Mutating a minibinder against a nickel-type superoxide dismutase maturation protease

The target, a nickel-type superoxide dismutase maturation protease from Pseudomonadota: MLRIFRVQGDSMKPLLDDGDFVLALVIARRARVNRLLVVQHPEYGVIVKRVIGVNADGSCWLGSENASGVDTLKMGQISQEQVLGRVLWRIRR

The starting 85-residue binder: DAKATFIIDFFDENFNFKDLEKKNSPDIKRIIRFFRYISGGKPSKIGKKLLKKFFKKMDEDEKKKFKKYLRENKKYHLLKVVEDD

The site centers on the target strand from L2 to Q8, which pairs with a binder strand. The binder's helices cover a hydrophobic surface including target F21, L23, L25, L88, W89 and I91, bordered by R30, R32, R35 and R86. Every structure and outcome here is computed, not measured.

Each candidate is compared with the parent sequence, the best design so far, and its mutations are carried forward only if it improves on that parent. Mutated residues belong to the binder, and their contact partners to the target.

1. The first candidate has D to N at position 1 and F to H at position 11. D1 hydrogen-bonds to target S11, forms a salt bridge with K49 and touches V70, while F11 lies against M1. The variant is predicted to behave like the parent sequence. N1 only grazes the target and H11 makes no lasting contact, so the original loop contacts appear dispensable.

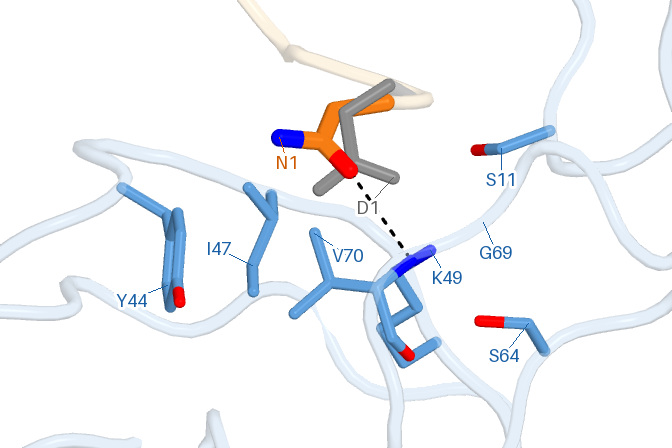
D to N at position 1 near target S11, K49 and V70, with the old side chain gray, the new one orange and target residues blue. Throughout, dashed lines are the polar contacts of just the one model drawn; the discussion ignores those that don't recur across predictions.

2. The mutations are F to V at position 6 and E to Y at position 62. F6, in the strand, contacts target R3 and F5. Helical E62 touches L25 and A28 and forms salt bridges with R35 and R86. The binder bearing both is predicted to underperform the parent by far. No reliable bound structure emerges. Lost aromatic surface or lost charge pairing could be responsible.

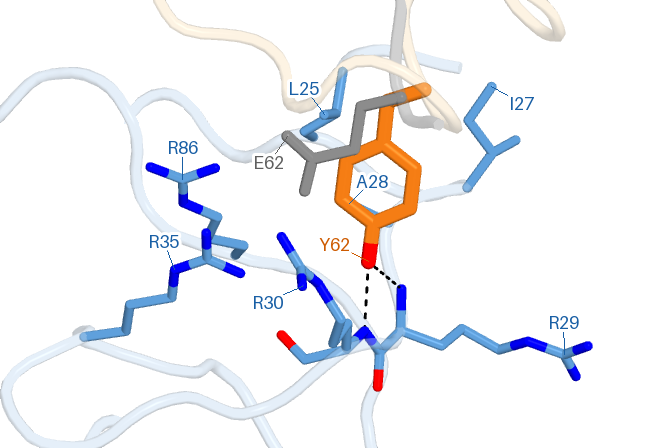
E to Y at position 62, with target L25, A28, R35 and R86.

3. Next come K to T at position 23 and E to M at position 62. K23 lies against the like-charged target R93, and E62 pairs with R35 and R86. Modelled binding is much weaker than the parent's. The binder again cannot be placed with confidence. Since removing a repulsion should do little harm, suspicion falls on the lost carboxylate at 62.

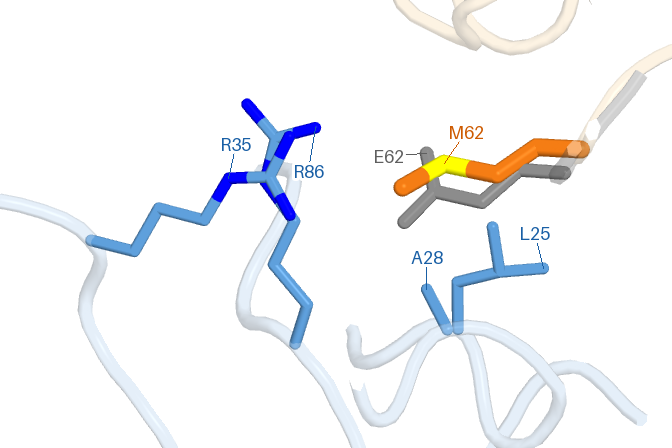
E to M at position 62, with target L25, A28, R35 and R86.

4. This candidate has K to T at position 3 and F to V at position 66. K3 makes a backbone hydrogen bond with target Q8, and F66 covers M1 and L2. Under these mutations, predicted affinity holds steady. T3 has only faint contacts, while V66 meets I27 instead. Neither original side chain seems essential.

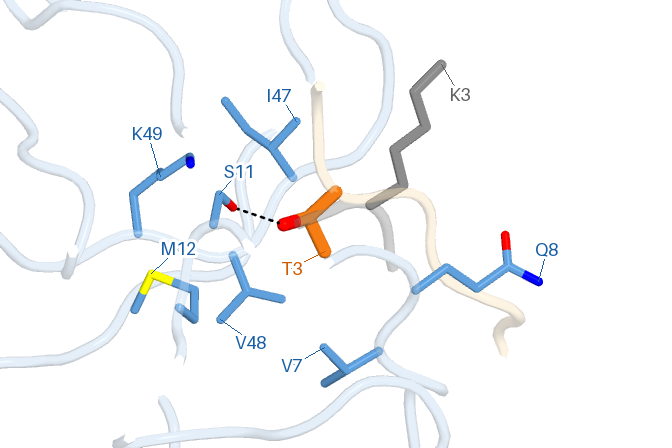
K to T at position 3, with target V7, Q8 and I47.

5. Two loop neighbors change: M to A at position 58 and D to E at position 59. M58 rests on target L25, and D59 forms salt bridges with R30 and R35. Once both are introduced, the modelled interaction weakens. E59 pairs with R32, R35 and R86, but A58 scarcely reaches L25, and some helix contacts with F21 and I91 disappear. Lost hydrophobic packing is a plausible cause.

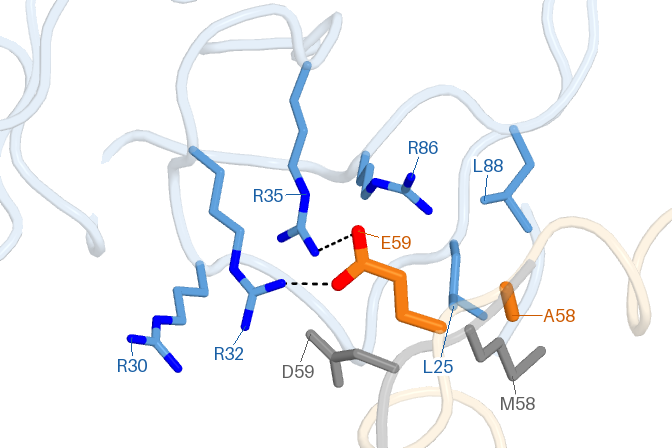
M to A at position 58 and D to E at position 59, with target L25, R32, R35 and R86.

6. The mutations are A to G at position 2 and Y to Q at position 69. A2 touches target M12 and hydrogen-bonds through its backbone to S11 and V48. Y69 contacts M1. The variant is a predicted equivalent of the parent. G2 loses M12 but keeps those bonds and adds one to Q8, while Q69 still reaches M1. The backbone probably does most of the work at position 2.

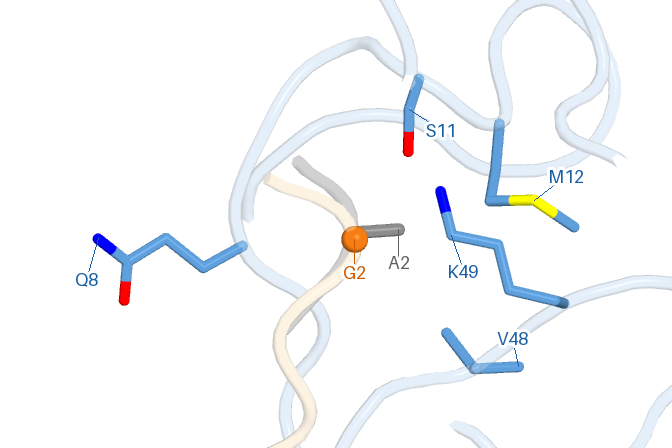
A to G at position 2, with target Q8, S11, M12 and V48.

7. In the strand come T to L at position 5 and I to F at position 8, where the backbone bonds to target R6 and I4, respectively. This binder is expected to perform like the parent. Both bonds survive, which fits the general rule that strand pairing accommodates varied side chains.

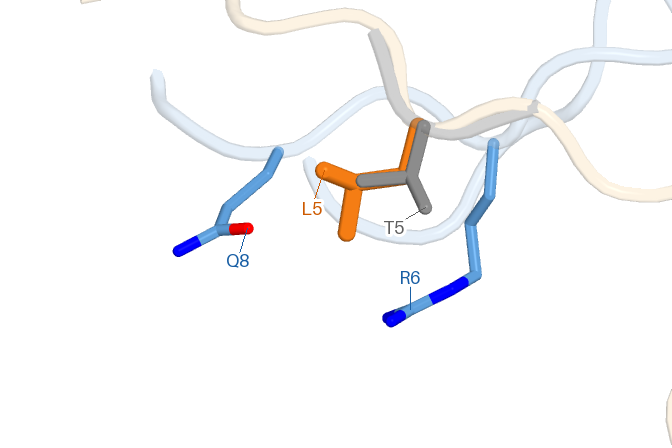
T to L at position 5, with target R6 and Q8.

8. This candidate has L to I at position 20 and Y to N at position 69. L20 sits against target I4 and F21, and Y69 against M1. It is predicted to bind about as strongly as the parent. I20 and N69 keep the same partners, suggesting that either leucine or its isomer fits position 20.

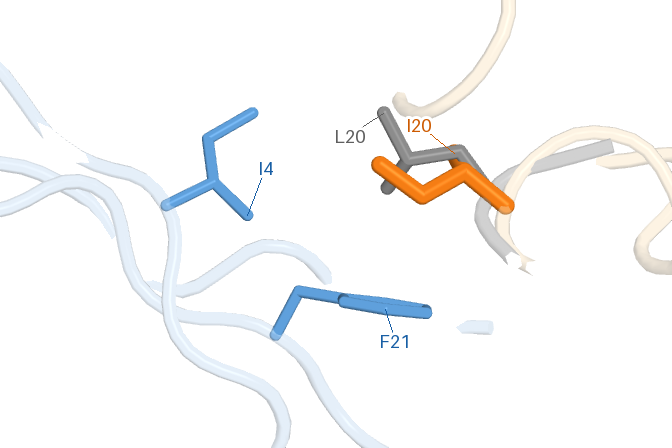
L to I at position 20, with target I4 and F21.

9. The mutations are D to G at position 1, which contacts target S11, K49 and V70, and Y to H at position 69, which contacts M1. Computed affinity stays about level. H69 keeps M1, whereas G1 merely brushes the target. The terminal salt bridge again seems to contribute little, perhaps because it is exposed to water.

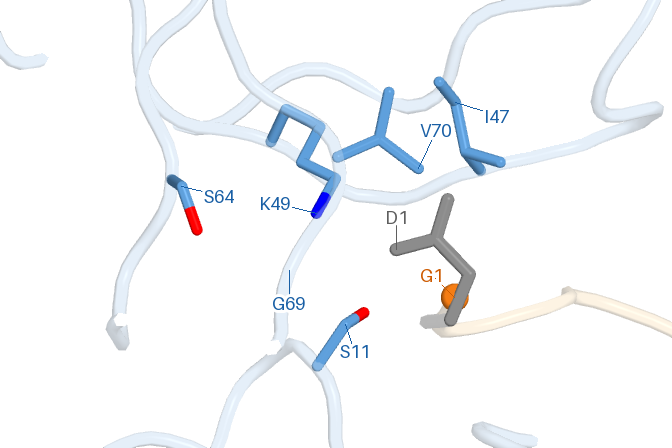
D to G at position 1, with target S11, K49 and V70.

10. Next are A to S at position 2, beside target S11, M12 and V48, and D to E at position 27, against W89. With both introduced, the modelled interaction persists essentially unaltered. S2 adds hydrogen bonds to S11 and M12, and E27 shifts to I91. The new bonds may simply replace ones made with water.

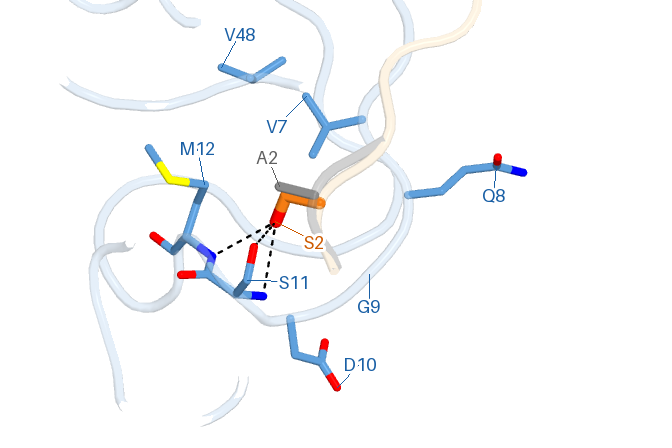
A to S at position 2, with target S11, M12 and V48.

11. This candidate has I to L at position 28 and E to N at position 62. I28 contacts target F21 and I91, while E62 pairs with R35 and R86. The variant behaves, in prediction, as a severely compromised binder. Its placement is too uncertain to assign contacts. Aromatic, hydrophobic and neutral polar replacements at 62 now share this result, pointing to a need for negative charge, although each came with a second mutation.

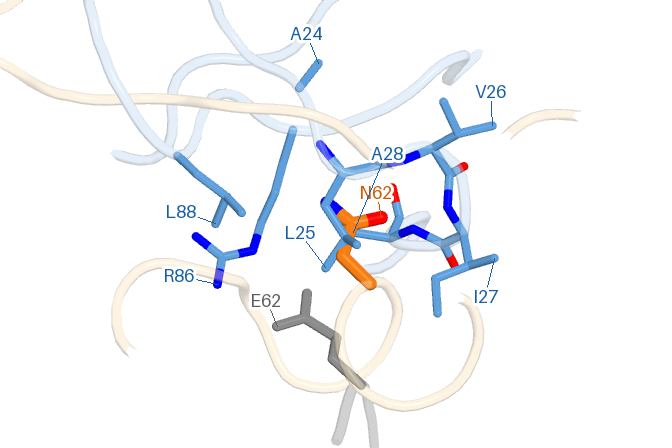
E to N at position 62, overlaid on the parent's pose, with target L25, A28 and R86.

12. The mutations are F to V at position 10 and I to L at position 31. F10 contacts target L2, I4 and L23, and I31 contacts I4, L23, W89 and I91. The binder bearing them is predicted to outperform the parent and becomes the new parent sequence. Both residues give up L23 but keep their other partners, and binder D1 and D9 gain hydrogen bonds to the backbone of target V70 and M1, respectively. Reduced crowding may let the strand settle better, though neither mutation can be credited alone.

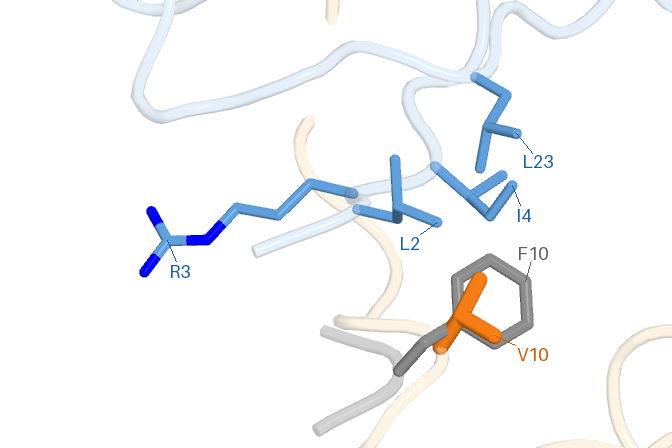
F to V at position 10, with target L2, I4 and L23.

13. Next come T to Y at position 5, backbone-bonded to target R6, and Y to F at position 69, against M1. Predicted binding is about as strong as the new parent's. Both contacts remain, and Y5 also touches and hydrogen-bonds to Q8. That addition may be too peripheral to matter.

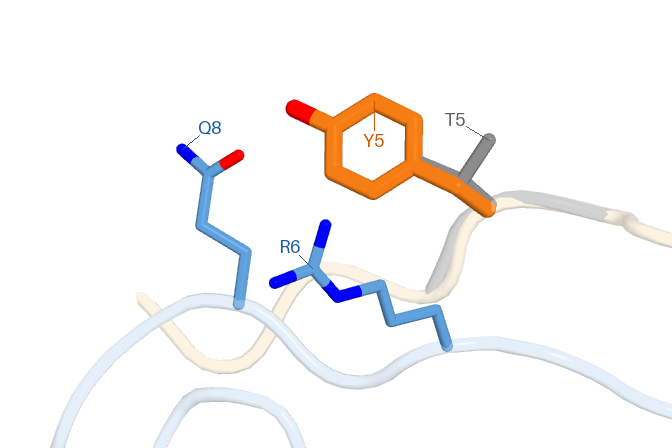
T to Y at position 5, with target R6 and Q8.

14. This candidate has D to W at position 9 and M to Y at position 58. D9 forms a salt bridge with target R3 and a hydrogen bond to the M1 backbone, while M58 rests on L25. Under these mutations, predicted affinity drops sharply. W9 loses both polar links and only skims I4, and binder D1 loses its polar contacts too. Y58 retains L25 and adds L88. Loss of the aspartate is the likelier cause, but tyrosine's bulk could contribute.

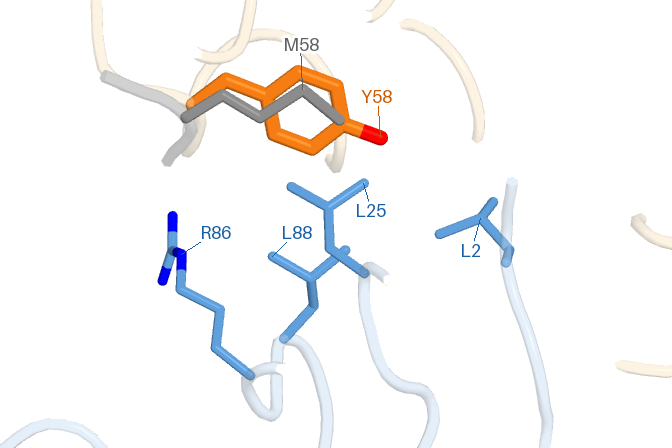
M to Y at position 58, with target L25 and L88.

15. The mutations are D to N at position 1 and D to M at position 61. D1 contacts target S11, K49 and V70, and D61 lightly touches R30. With both in place, the computed interaction is about unchanged. N1 sits loosely and M61 finds no consistent partner, suggesting that neither charge is needed.

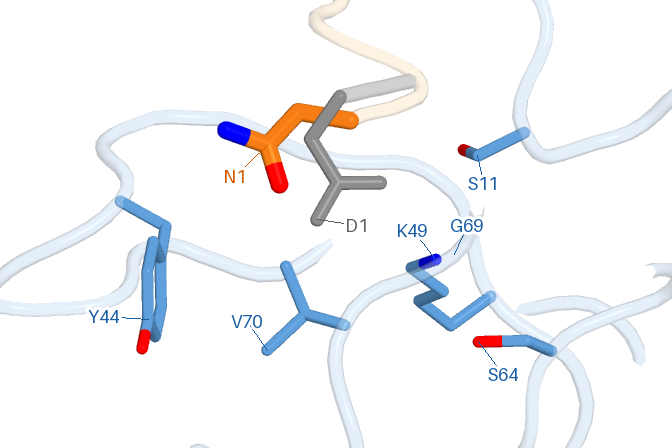
D to N at position 1, with target S11, K49 and V70.

16. This candidate has K to L at position 57 and D to E at position 59. K57 hydrogen-bonds to target R86 and the L88 backbone, and in this parent D59 pairs with R32 and R35. The variant is a predicted improvement, and both mutations are kept. L57 retains its backbone bond to R86 and lies against L88, while the longer E59 engages R30, R32 and R35. Trading lysine for leucine plausibly suits a hydrophobic patch ringed by arginines. E59 also appeared in candidate 5, so that decline more likely reflects A58, though neither pairing separates the effects.

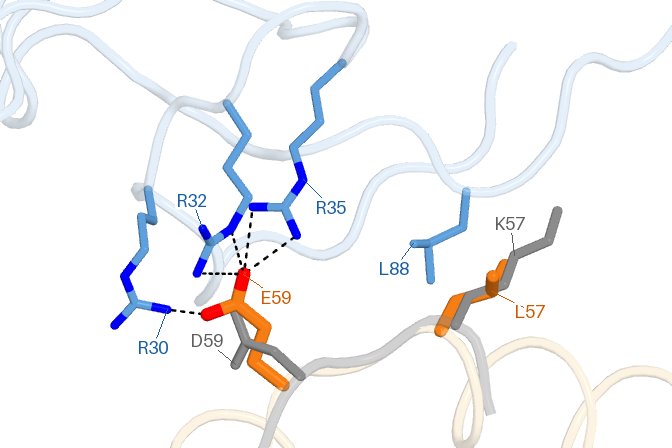
K to L at position 57 and D to E at position 59, with target R30, R32, R35 and L88.

The best design carries V10, L31, L57 and E59. It is predicted to bind far better than the starting binder, with a confidently modelled interface.

Its sequence: DAKATFIIDVFDENFNFKDLEKKNSPDIKRLIRFFRYISGGKPSKIGKKLLKKFFKLMEEDEKKKFKKYLRENKKYHLLKVVEDD

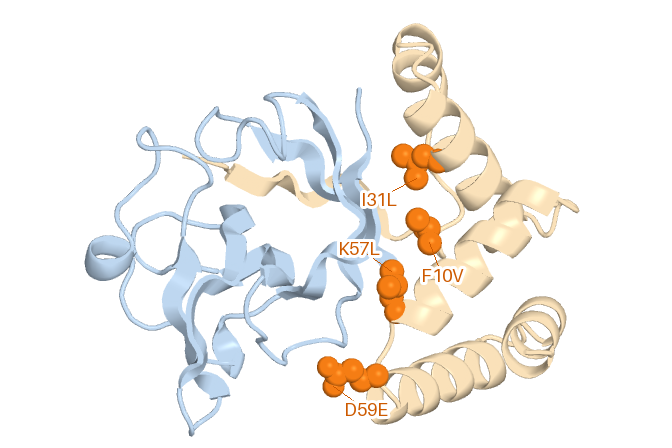
The final complex, with the target pale blue, the binder pale orange and side chains that differ from the start as orange spheres.

The predictions favor a binder whose positions 2 to 10 pair with the target backbone, with F6 and I7 contributing side-chain contacts and D9 facing target R3. They favor aliphatic residues, V10 and L31 together, around target I4, and hydrophobic cover from M58 over L25 and from F54 and L57 over L88. Acidic side chains suit the arginine cluster, with E59 facing R30, R32 and R35, and E62 facing R86.

Positions 1, 2, 5 and 69 tolerate varied replacements, and extra hydrogen bonds at 2 and 5 bring no evident gain. The changes to avoid, each inferred from paired mutations, are removing the charge at 62, putting a bulky aromatic at 9 and shrinking 58 to alanine.